# Mutating an antibody Fv against a glutaredoxin

The target was glutaredoxin from Salisediminibacterium.

Target sequence: MISEPITVYISKGCPYCEKVIAHLEEHDATFQVKNVSEDDDAFKEWKSINPMGTPLTVKGDRQVLGFSAEKLDALI

Starting Fv, with heavy (HC) and light (LC) chains each numbered sequentially: VH: EVQLQESGAELVRPGTSVKMSCKAAGYSFTDYDIGWVKQRPGHGLEWIGDIDLYFGKTNYNEKFKGKATLTADTSSSTAYMQLSSLTSEDSALYYCARALSPGSGQLDYWGQGTLVTVSA VL: DIVMTQSPASLSASVGETVTITCRASENIYFQLTWYQQKQGKSPQLLVYNGEFPLEGVPSRFSGSGSGTQFSLKINSLQPEDFGSYYCQHNLGVPLTFGTGTKLEIK

This is the structural model for those sequences.
């Protein structure tokens, strides 16, 4: 039972985006991926949350910028 | 406060090597990449490469492969760059700088620069 | 490699004027452009990241805009401390490259 979806914001040329996705998949997390380079609506969402970088993993009010296994696991 | 302190100026001969340091303070060293930039009058700024301090992964501008070697010592919060087989073209001011976010290469805090002068 | 071309190469302006510096990328870099200021004898300082976002502490008179291949840095009401060199940089992929630079001189 998941109260809030996990969204991973990614961009073109993003060096750690695949690593975050693989990590979430390995832990059987349910999540969606949005590409801020190619989707204007995704860009607007990301901009309103934290435009400092990608990957940005968001669940509710919580966010993780970049890759941290500990911080990502805390969202799962 | 974030600080990057680079090692002092180097006057060296062609064909030798030099290793410069970049000591970080005021933040969690392994949470941020360190990039290196070369500046010469008339040549602007050139990105040399960076090192991801969480994974230890390096990325190099192909132009500097074989010339520059990037390393770090996480226990001393210090990044290093070694330049090998020095020529007069390597005379420059070399900066280390911290990336704004992981993998971004957008450099928010810069060291003061290490001046390398290669003199025959 | 992505070539970043800035114009003008140099610019003189008076205090209080508004100036615009441009940066053109040789291919689509989406939003992934950063502006730096380098004052004489100092290290570069990041002003604007990802096209339009000012770094914390940057005066509001600096604004970035653009996407794709054409970007601009606008400086409203120019101040004496704004003189120096300005560089753009893309971070779409390796190698990261800087623009050719714009030297801003205050009349």
């Amino acid at each position: 039972m998941i109260s809030e979806p996990i969204t991973v914001y990614i961009s073109k040329g993003c060096p750690y985006c695949e690593k975050v996705i693989a990590h979430l998949e390995e832990h059987d997390a349910t999540f969606q991926v949005k590409n801020v380079s190619e989707d204007d609506d995704a860009f607007k969402e990301w901009k309103s949350i934290n435009p400092m970088g990608t990957p940005l993993t968001v669940k509710g009010d919580r966010q993780v910028l970049g890759f941290s296994a500990e911080k990502l696991d805390a969202l799962i | 406060e974030v600080q990057l302190q680079e090692s002092g100026a180097e006057l060296v001969r062609p064909g030798t090597s030099v290793k410069m340091s970049c000591k970080a303070a005021g933040y969690s060293f392994t949470d941020y990449d360190i990039g290196w930039v070369k500046q010469r009058p008339g040549h602007g700024l050139e990105w040399i490469g960076d090192i991801d301090l969480y994974f230890g992964k390096t990325n190099y501008n192909e132009k500097f492969k074989g010339k520059a070697t990037l390393t770090a010592d996480t226990s001393s919060s210090t990044a290093y760059m070694q330049l090998s087989s020095l020529t007069s073209e390597d005379s420059a001011l070399y900066y280390c700088a911290r990336a704004l976010s992981p993998g971004s290469g957008q450099l928010d805090y810069w060291g003061q620069g290490t001046l390398v002068t290669v003199s025959a | 490699d992505i070539v970043m071309t800035q114009s003008p190469a140099s610019l003189s302006a008076s205090v209080g004027e508004t100036v615009t510096i441009t940066c053109r990328a040789s291919e689509n870099i989406y939003f992934q452009l950063t502006w730096y200021q380098q004052k004489q004898g100092k290290s570069p300082q990041l002003l604007v990241y990802n096209g339009e976002f000012p770094l914390e502490g940057v005066p509001s008179r600096f604004s970035g805009s653009g996407s794709g291949t054409q970007f601009s840095l606008k400086i409203n009401s120019l101040q004496p401390e704004d003189f120096g060199s300005y560089y753009c940089q893309h971070n779409l992929g390796v190698p990261l490259t800087f623009g050719t630079g714009t030297k801003l001189e205050i009349k």

All structures and outcomes here were predicted by a model, not measured in an experiment.

## The loops around target Y16, M52 and W46

The first step combined HC Y54K, F55Y and G103V with LC Y30N, and predicted binding was far weaker. In the starting design, HC Y54 and F55 lay against target F67, with F55 also covering target Y16 and K19. LC Y30 rested on target K12 and S37, while HC G103 grazed target P15 and Y16. The variant could not be placed reliably, so its contacts offered no explanation. The start remained the template, the design on which the next mutations were made.

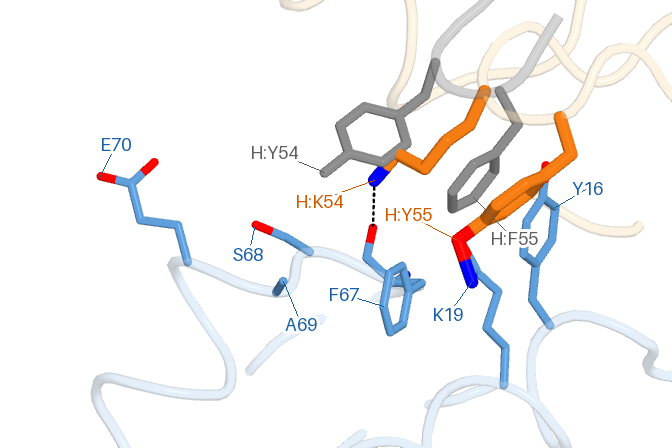
HC F55Y and Y54K are shown with target Y16, K19 and F67 to E70, with old side chains gray, new ones orange and target residues blue. Only one of the repeated predictions is pictured each time, with dashes for its possible hydrogen bonds; the text counts only contacts that most of the models share.

Next came HC D33W with LC Y49E, a pair predicted to bind much worse. HC D33 had only brushed target Y16, and LC Y49, a framework residue, had leaned on target M52. Again no dependable complex emerged. Tryptophan may have been too bulky, or glutamate a poor neighbor for methionine.

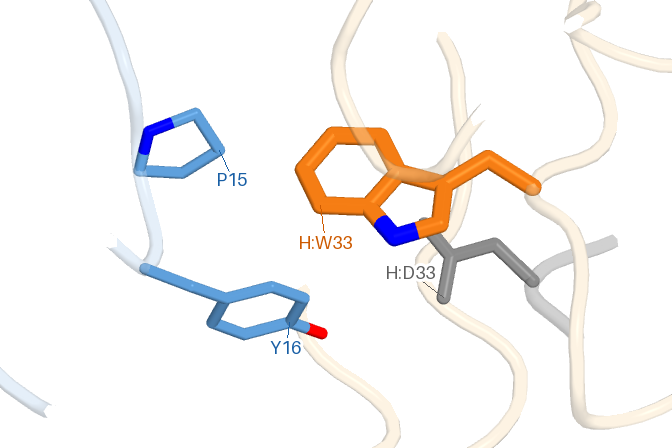
HC D33W is shown beside target P15 and Y16.

With HC S101K and LC F31L, predicted binding was also far weaker. HC S101 had hydrogen-bonded to the backbone of target M52, and LC F31 had nestled among target S11, V36, F43 and W46. The new arrangement was uncertain, but leucine might have covered that largely hydrophobic patch less well, and lysine was an unlikely substitute for serine's short hydrogen-bonding arm.

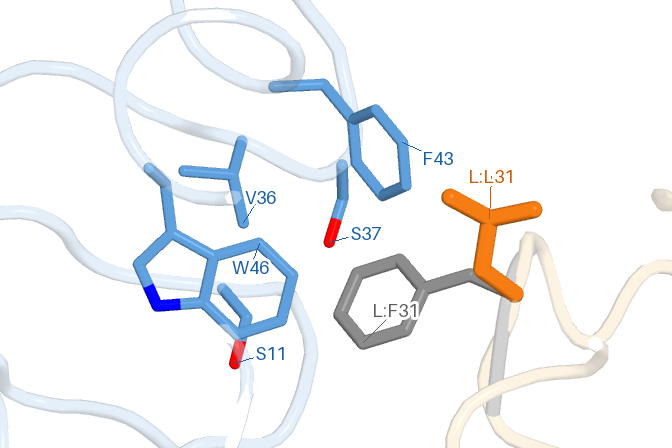
LC F31L is laid onto the template's pose among target S11, V36, S37, F43 and W46.

## The light chain at target S11 and K12

HC L53P and G105S, together with LC P54L and L92G, gave weaker predicted binding. The first three positions made no consistent contact before or after. LC L92 had lain against target K12, whereas glycine merely skimmed target K12 and G13. Elsewhere, HC P102 came away from target Y16 and G66. Gains such as a hydrogen bond from HC D33 to target Y16 apparently did not compensate.

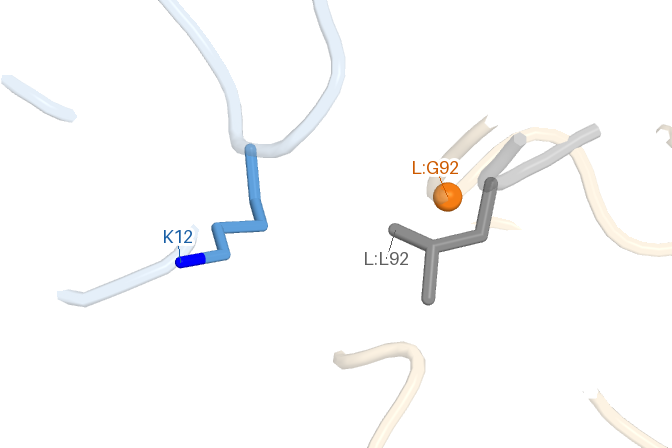
LC L92G is shown next to target K12.

The following step paired LC Q32K with LC P54L, and predicted binding was stronger. Glutamine at LC 32, in CDR-L1, had hardly reached target K12 and S37. Lysine hydrogen-bonded to target S11 and the backbone of target K12, a suitable job for a long side chain tipped with a charged donor. HC Y54 also gained a hydrogen bond to target E70, and LC F31 reached target S37. LC L54 had no lasting contact, making the lysine the likelier contributor, though it was not tested alone. Both mutations entered the template.

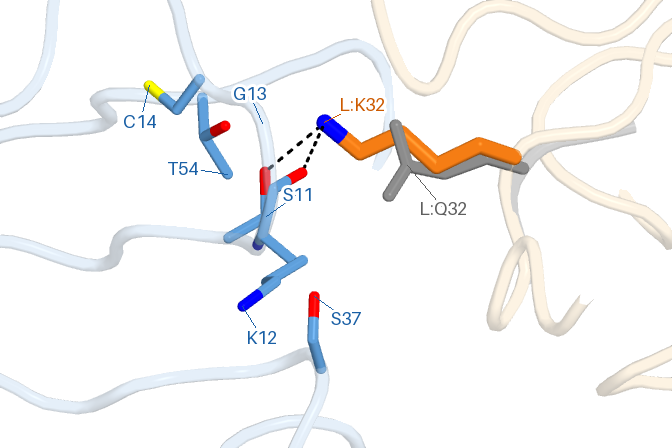
LC Q32K is shown with target S11 to C14, S37 and T54.

A variant carrying HC D52S and LC K32T was predicted to bind worse than this new template. Serine at HC 52 kept the hydrogen bond to target Y16. Threonine at LC 32 lost the bonds to target S11 and K12, presumably for lack of reach, and the link from HC Y54 to target E70 also disappeared.

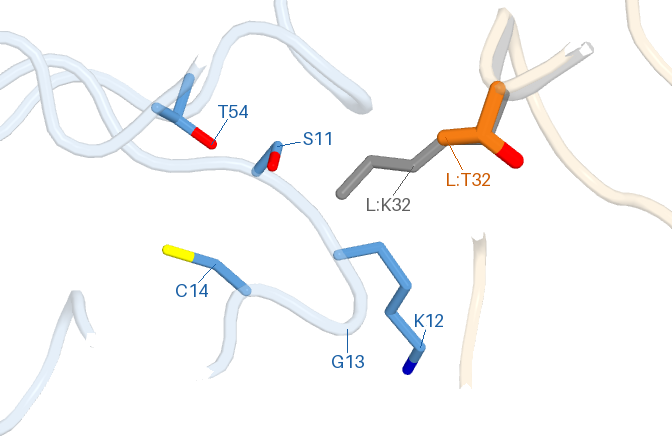
LC K32T is shown facing target S11 to C14 and T54.

## The heavy chain at target Y16, K19 and F67

HC D33F, Y54Q, K57E and G105V went in together, and the design was predicted to bind far better. HC F33 settled against target Y16, which aspartate had only grazed. HC Y54 had stretched along target F67 to E70; glutamine instead lay against target Y16 and hydrogen-bonded both to it and to the backbone of target F67. HC E57 formed a salt bridge with target K19, where the like-charged lysine had found no partner. HC V105 just reached target P15.

HC D52 also closed on target Y16, although CDR-H3 gave up some packing on target Y16 and L65. Enclosing the tyrosine and complementing the target's charge plausibly drove the gain, but no single mutation could be credited. All four joined the template.

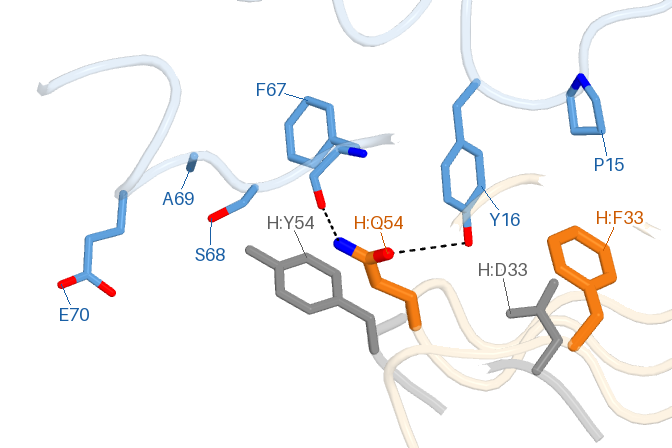
HC Y54Q and D33F are shown with target P15, Y16 and F67 to E70.

Introducing HC F55L and LC F53V made predicted binding weaker. Leucine at HC 55 held target Y16 and K19 but no longer reached F67. Valine at LC 53 kept target P51 while releasing F43 and K47, against which LC E52 now packed. Each aliphatic side chain seemed too small to span the surface its ring had covered.

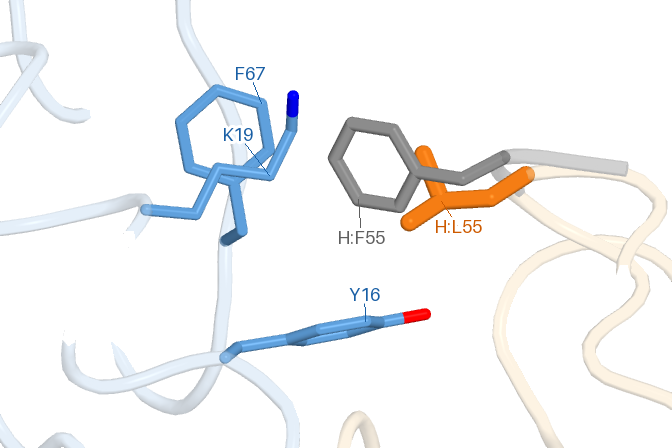
HC F55L is shown against target Y16, K19 and F67.

## CDR-H3 and CDR-L2 around target P51 and M52

HC S101T with P102S left predicted binding about the same. Threonine lost the hydrogen bond to the target M52 backbone but added contact with target L65. Serine at HC 102 bonded to the backbone of target F67, where proline had only skimmed target L65 and G66. HC Q54 stopped packing against target Y16. Gains and losses may have cancelled, and the template stood.

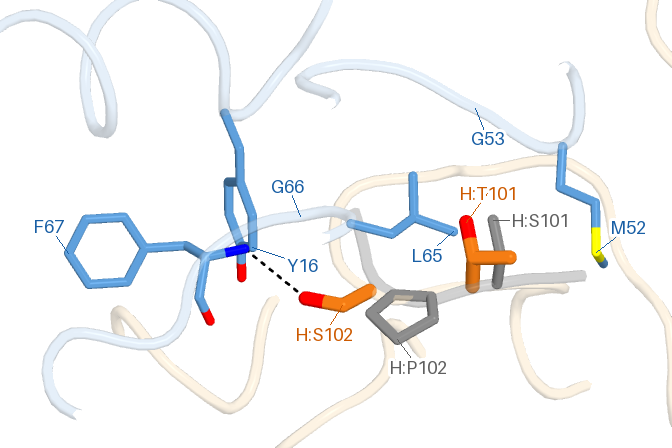
HC S101T and P102S are shown among target Y16, M52, G53 and L65 to F67.

For HC G103V with LC Y49I, N50S and E52D, predicted binding was much weaker. Valine pressed against target Y16, G53, L65 and G66, far more contact than glycine had made, yet HC Q54 lost its bond to the target F67 backbone, perhaps through crowding. LC I49 kept target M52, and LC D52 kept the salt bridge to target K47. However, LC S50 lacked asparagine's hydrogen bond to the target P51 backbone, and LC F53 slipped off target F43 and K47.

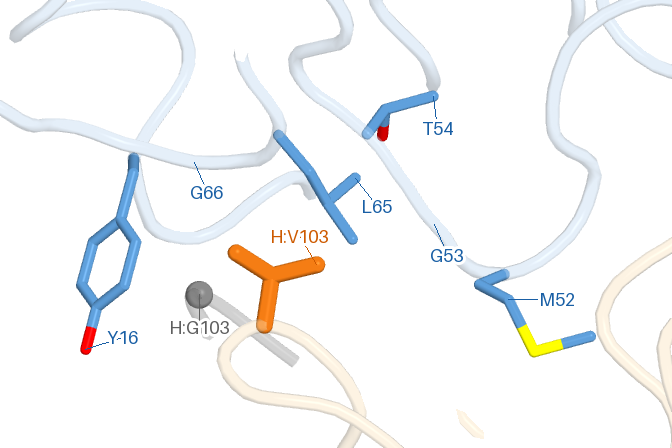
HC G103V is shown with target Y16, M52 to T54, L65 and G66.

LC Y49R plus L92I was predicted to bind far worse. Locally little explained this: arginine still lay on target M52 and added a bond to the target P51 backbone, while isoleucine retained target K12. The cost may have lain elsewhere, since HC S101 lost its bond to target M52, HC Q54 its packing on target Y16, and LC F31 its contact with target S11.

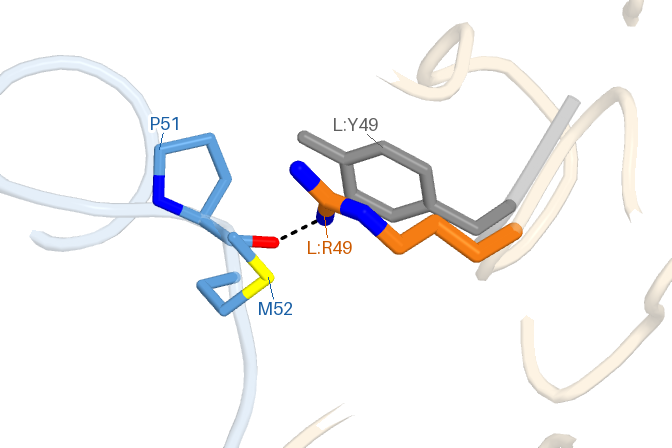
LC Y49R is shown beside target P51 and M52.

## The flanks at target F43 and F67

The next step, HC F55I with LC F53L, gave far weaker predicted binding. Isoleucine at HC 55 left target F67 and only brushed Y16 and K19, while leucine at LC 53 held target K47 and P51 but lost F43. As with the earlier aliphatic pair, this suggested that at least one site needed a broad, flat ring.

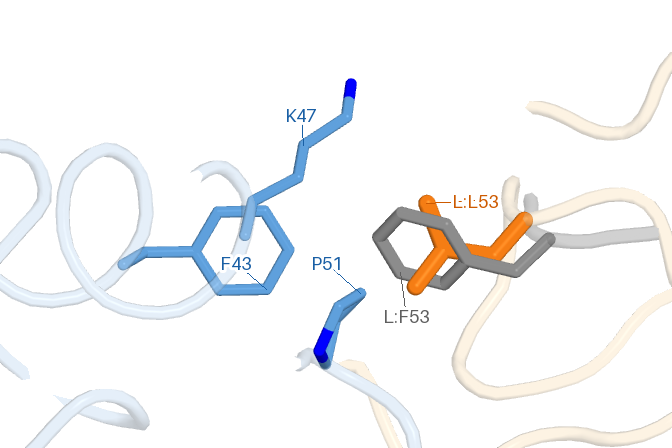
LC F53L is shown with target F43, K47 and P51.

When HC F55Y accompanied HC S101T, predicted binding was weaker. Tyrosine covered target Y16, K19 and F67 just as phenylalanine had, so the contacts revealed no penalty for its hydroxyl. Threonine again traded the target M52 backbone bond for contact with target L65, this time without a new bond from HC 102 to offset it. Either mutation could have been responsible.

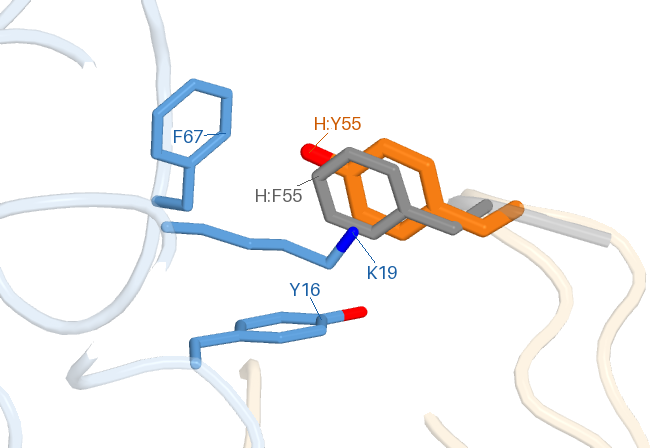
HC F55Y is shown alongside target Y16, K19 and F67.

## The contacts at target M52, L65 and K12

HC E57K and S101E with LC F53L and L92G produced a design predicted to bind much worse. Restoring lysine at HC 57 removed the salt bridge to target K19. HC E101 lay against target M52 and L65 without serine's backbone bond. LC L53 kept only target P51, LC G92 lost target K12, and LC F31 drew away from target S37. The losses were too widespread to apportion.

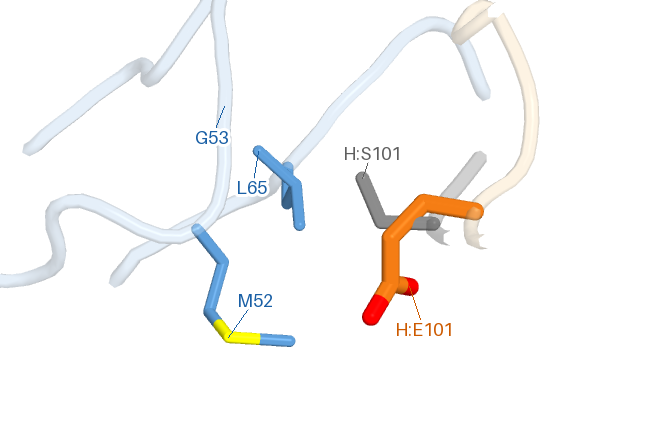
HC S101E is shown near target M52, G53 and L65.

With HC S101A and P102F alongside LC F31Y and K32R, predicted binding was far weaker. Alanine, lacking a hydroxyl, lost the bond to target M52, though HC F102 gained packing on target Y16, G66 and F67. LC R32 reproduced lysine's hydrogen bonds, and LC Y31 kept target V36, F43 and W46 but lost S11 and S37. HC Q54 also stopped packing on target Y16, and LC F53 on target F43. The larger side chains may have disturbed the overall fit.

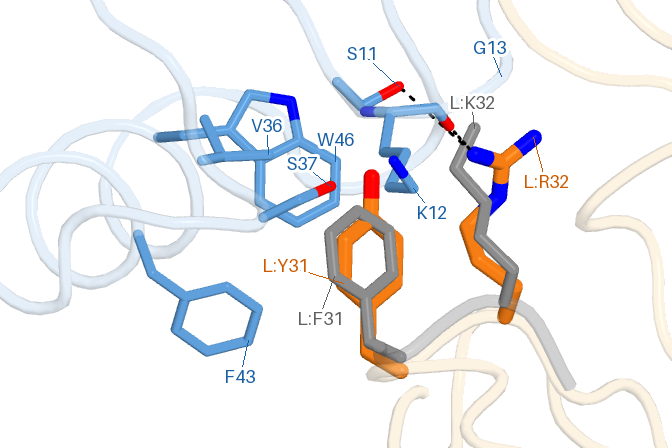
LC F31Y and K32R are shown with target S11 to G13, V36, S37, F43 and W46.

## The whole interface

The best design carried HC D33F, Y54Q, K57E and G105V with LC Q32K and P54L. It was predicted to bind far better than the start, with a confidently modelled interface.

Final sequence: VH: EVQLQESGAELVRPGTSVKMSCKAAGYSFTDYFIGWVKQRPGHGLEWIGDIDLQFGETNYNEKFKGKATLTADTSSSTAYMQLSSLTSEDSALYYCARALSPGSVQLDYWGQGTLVTVSA VL: DIVMTQSPASLSASVGETVTITCRASENIYFKLTWYQQKQGKSPQLLVYNGEFLLEGVPSRFSGSGSGTQFSLKINSLQPEDFGSYYCQHNLGVPLTFGTGTKLEIK

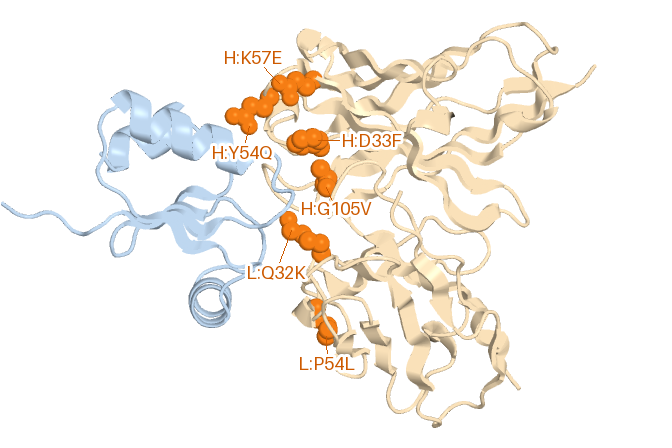
The whole final complex is shown with the target pale blue, the binder pale orange and side chains that differ from the start as orange spheres.

The predictions favored surrounding target Y16 with phenylalanines at HC 33 and 55 and hydrogen-bonding residues at HC 52 and 54, with an acid at HC 57 facing target K19. On the light chain they favored phenylalanine at LC 31 against target V36, F43 and W46, a long donor such as lysine at LC 32 for target S11 and K12, and LC Y30 and L92 against target K12. Target P51 and M52 were held by backbone bonds from LC N50 and HC S101 and by packing from HC L100, LC Y49 and LC F53, while LC E52 paired with target K47.

Because mutations always came in groups, the cautions remained inferences. The predictions disfavored aliphatic replacements for the contacting rings, shortening LC 32, 50 or 92, adding bulk at HC 103, and placing charges at LC 49 or HC 101.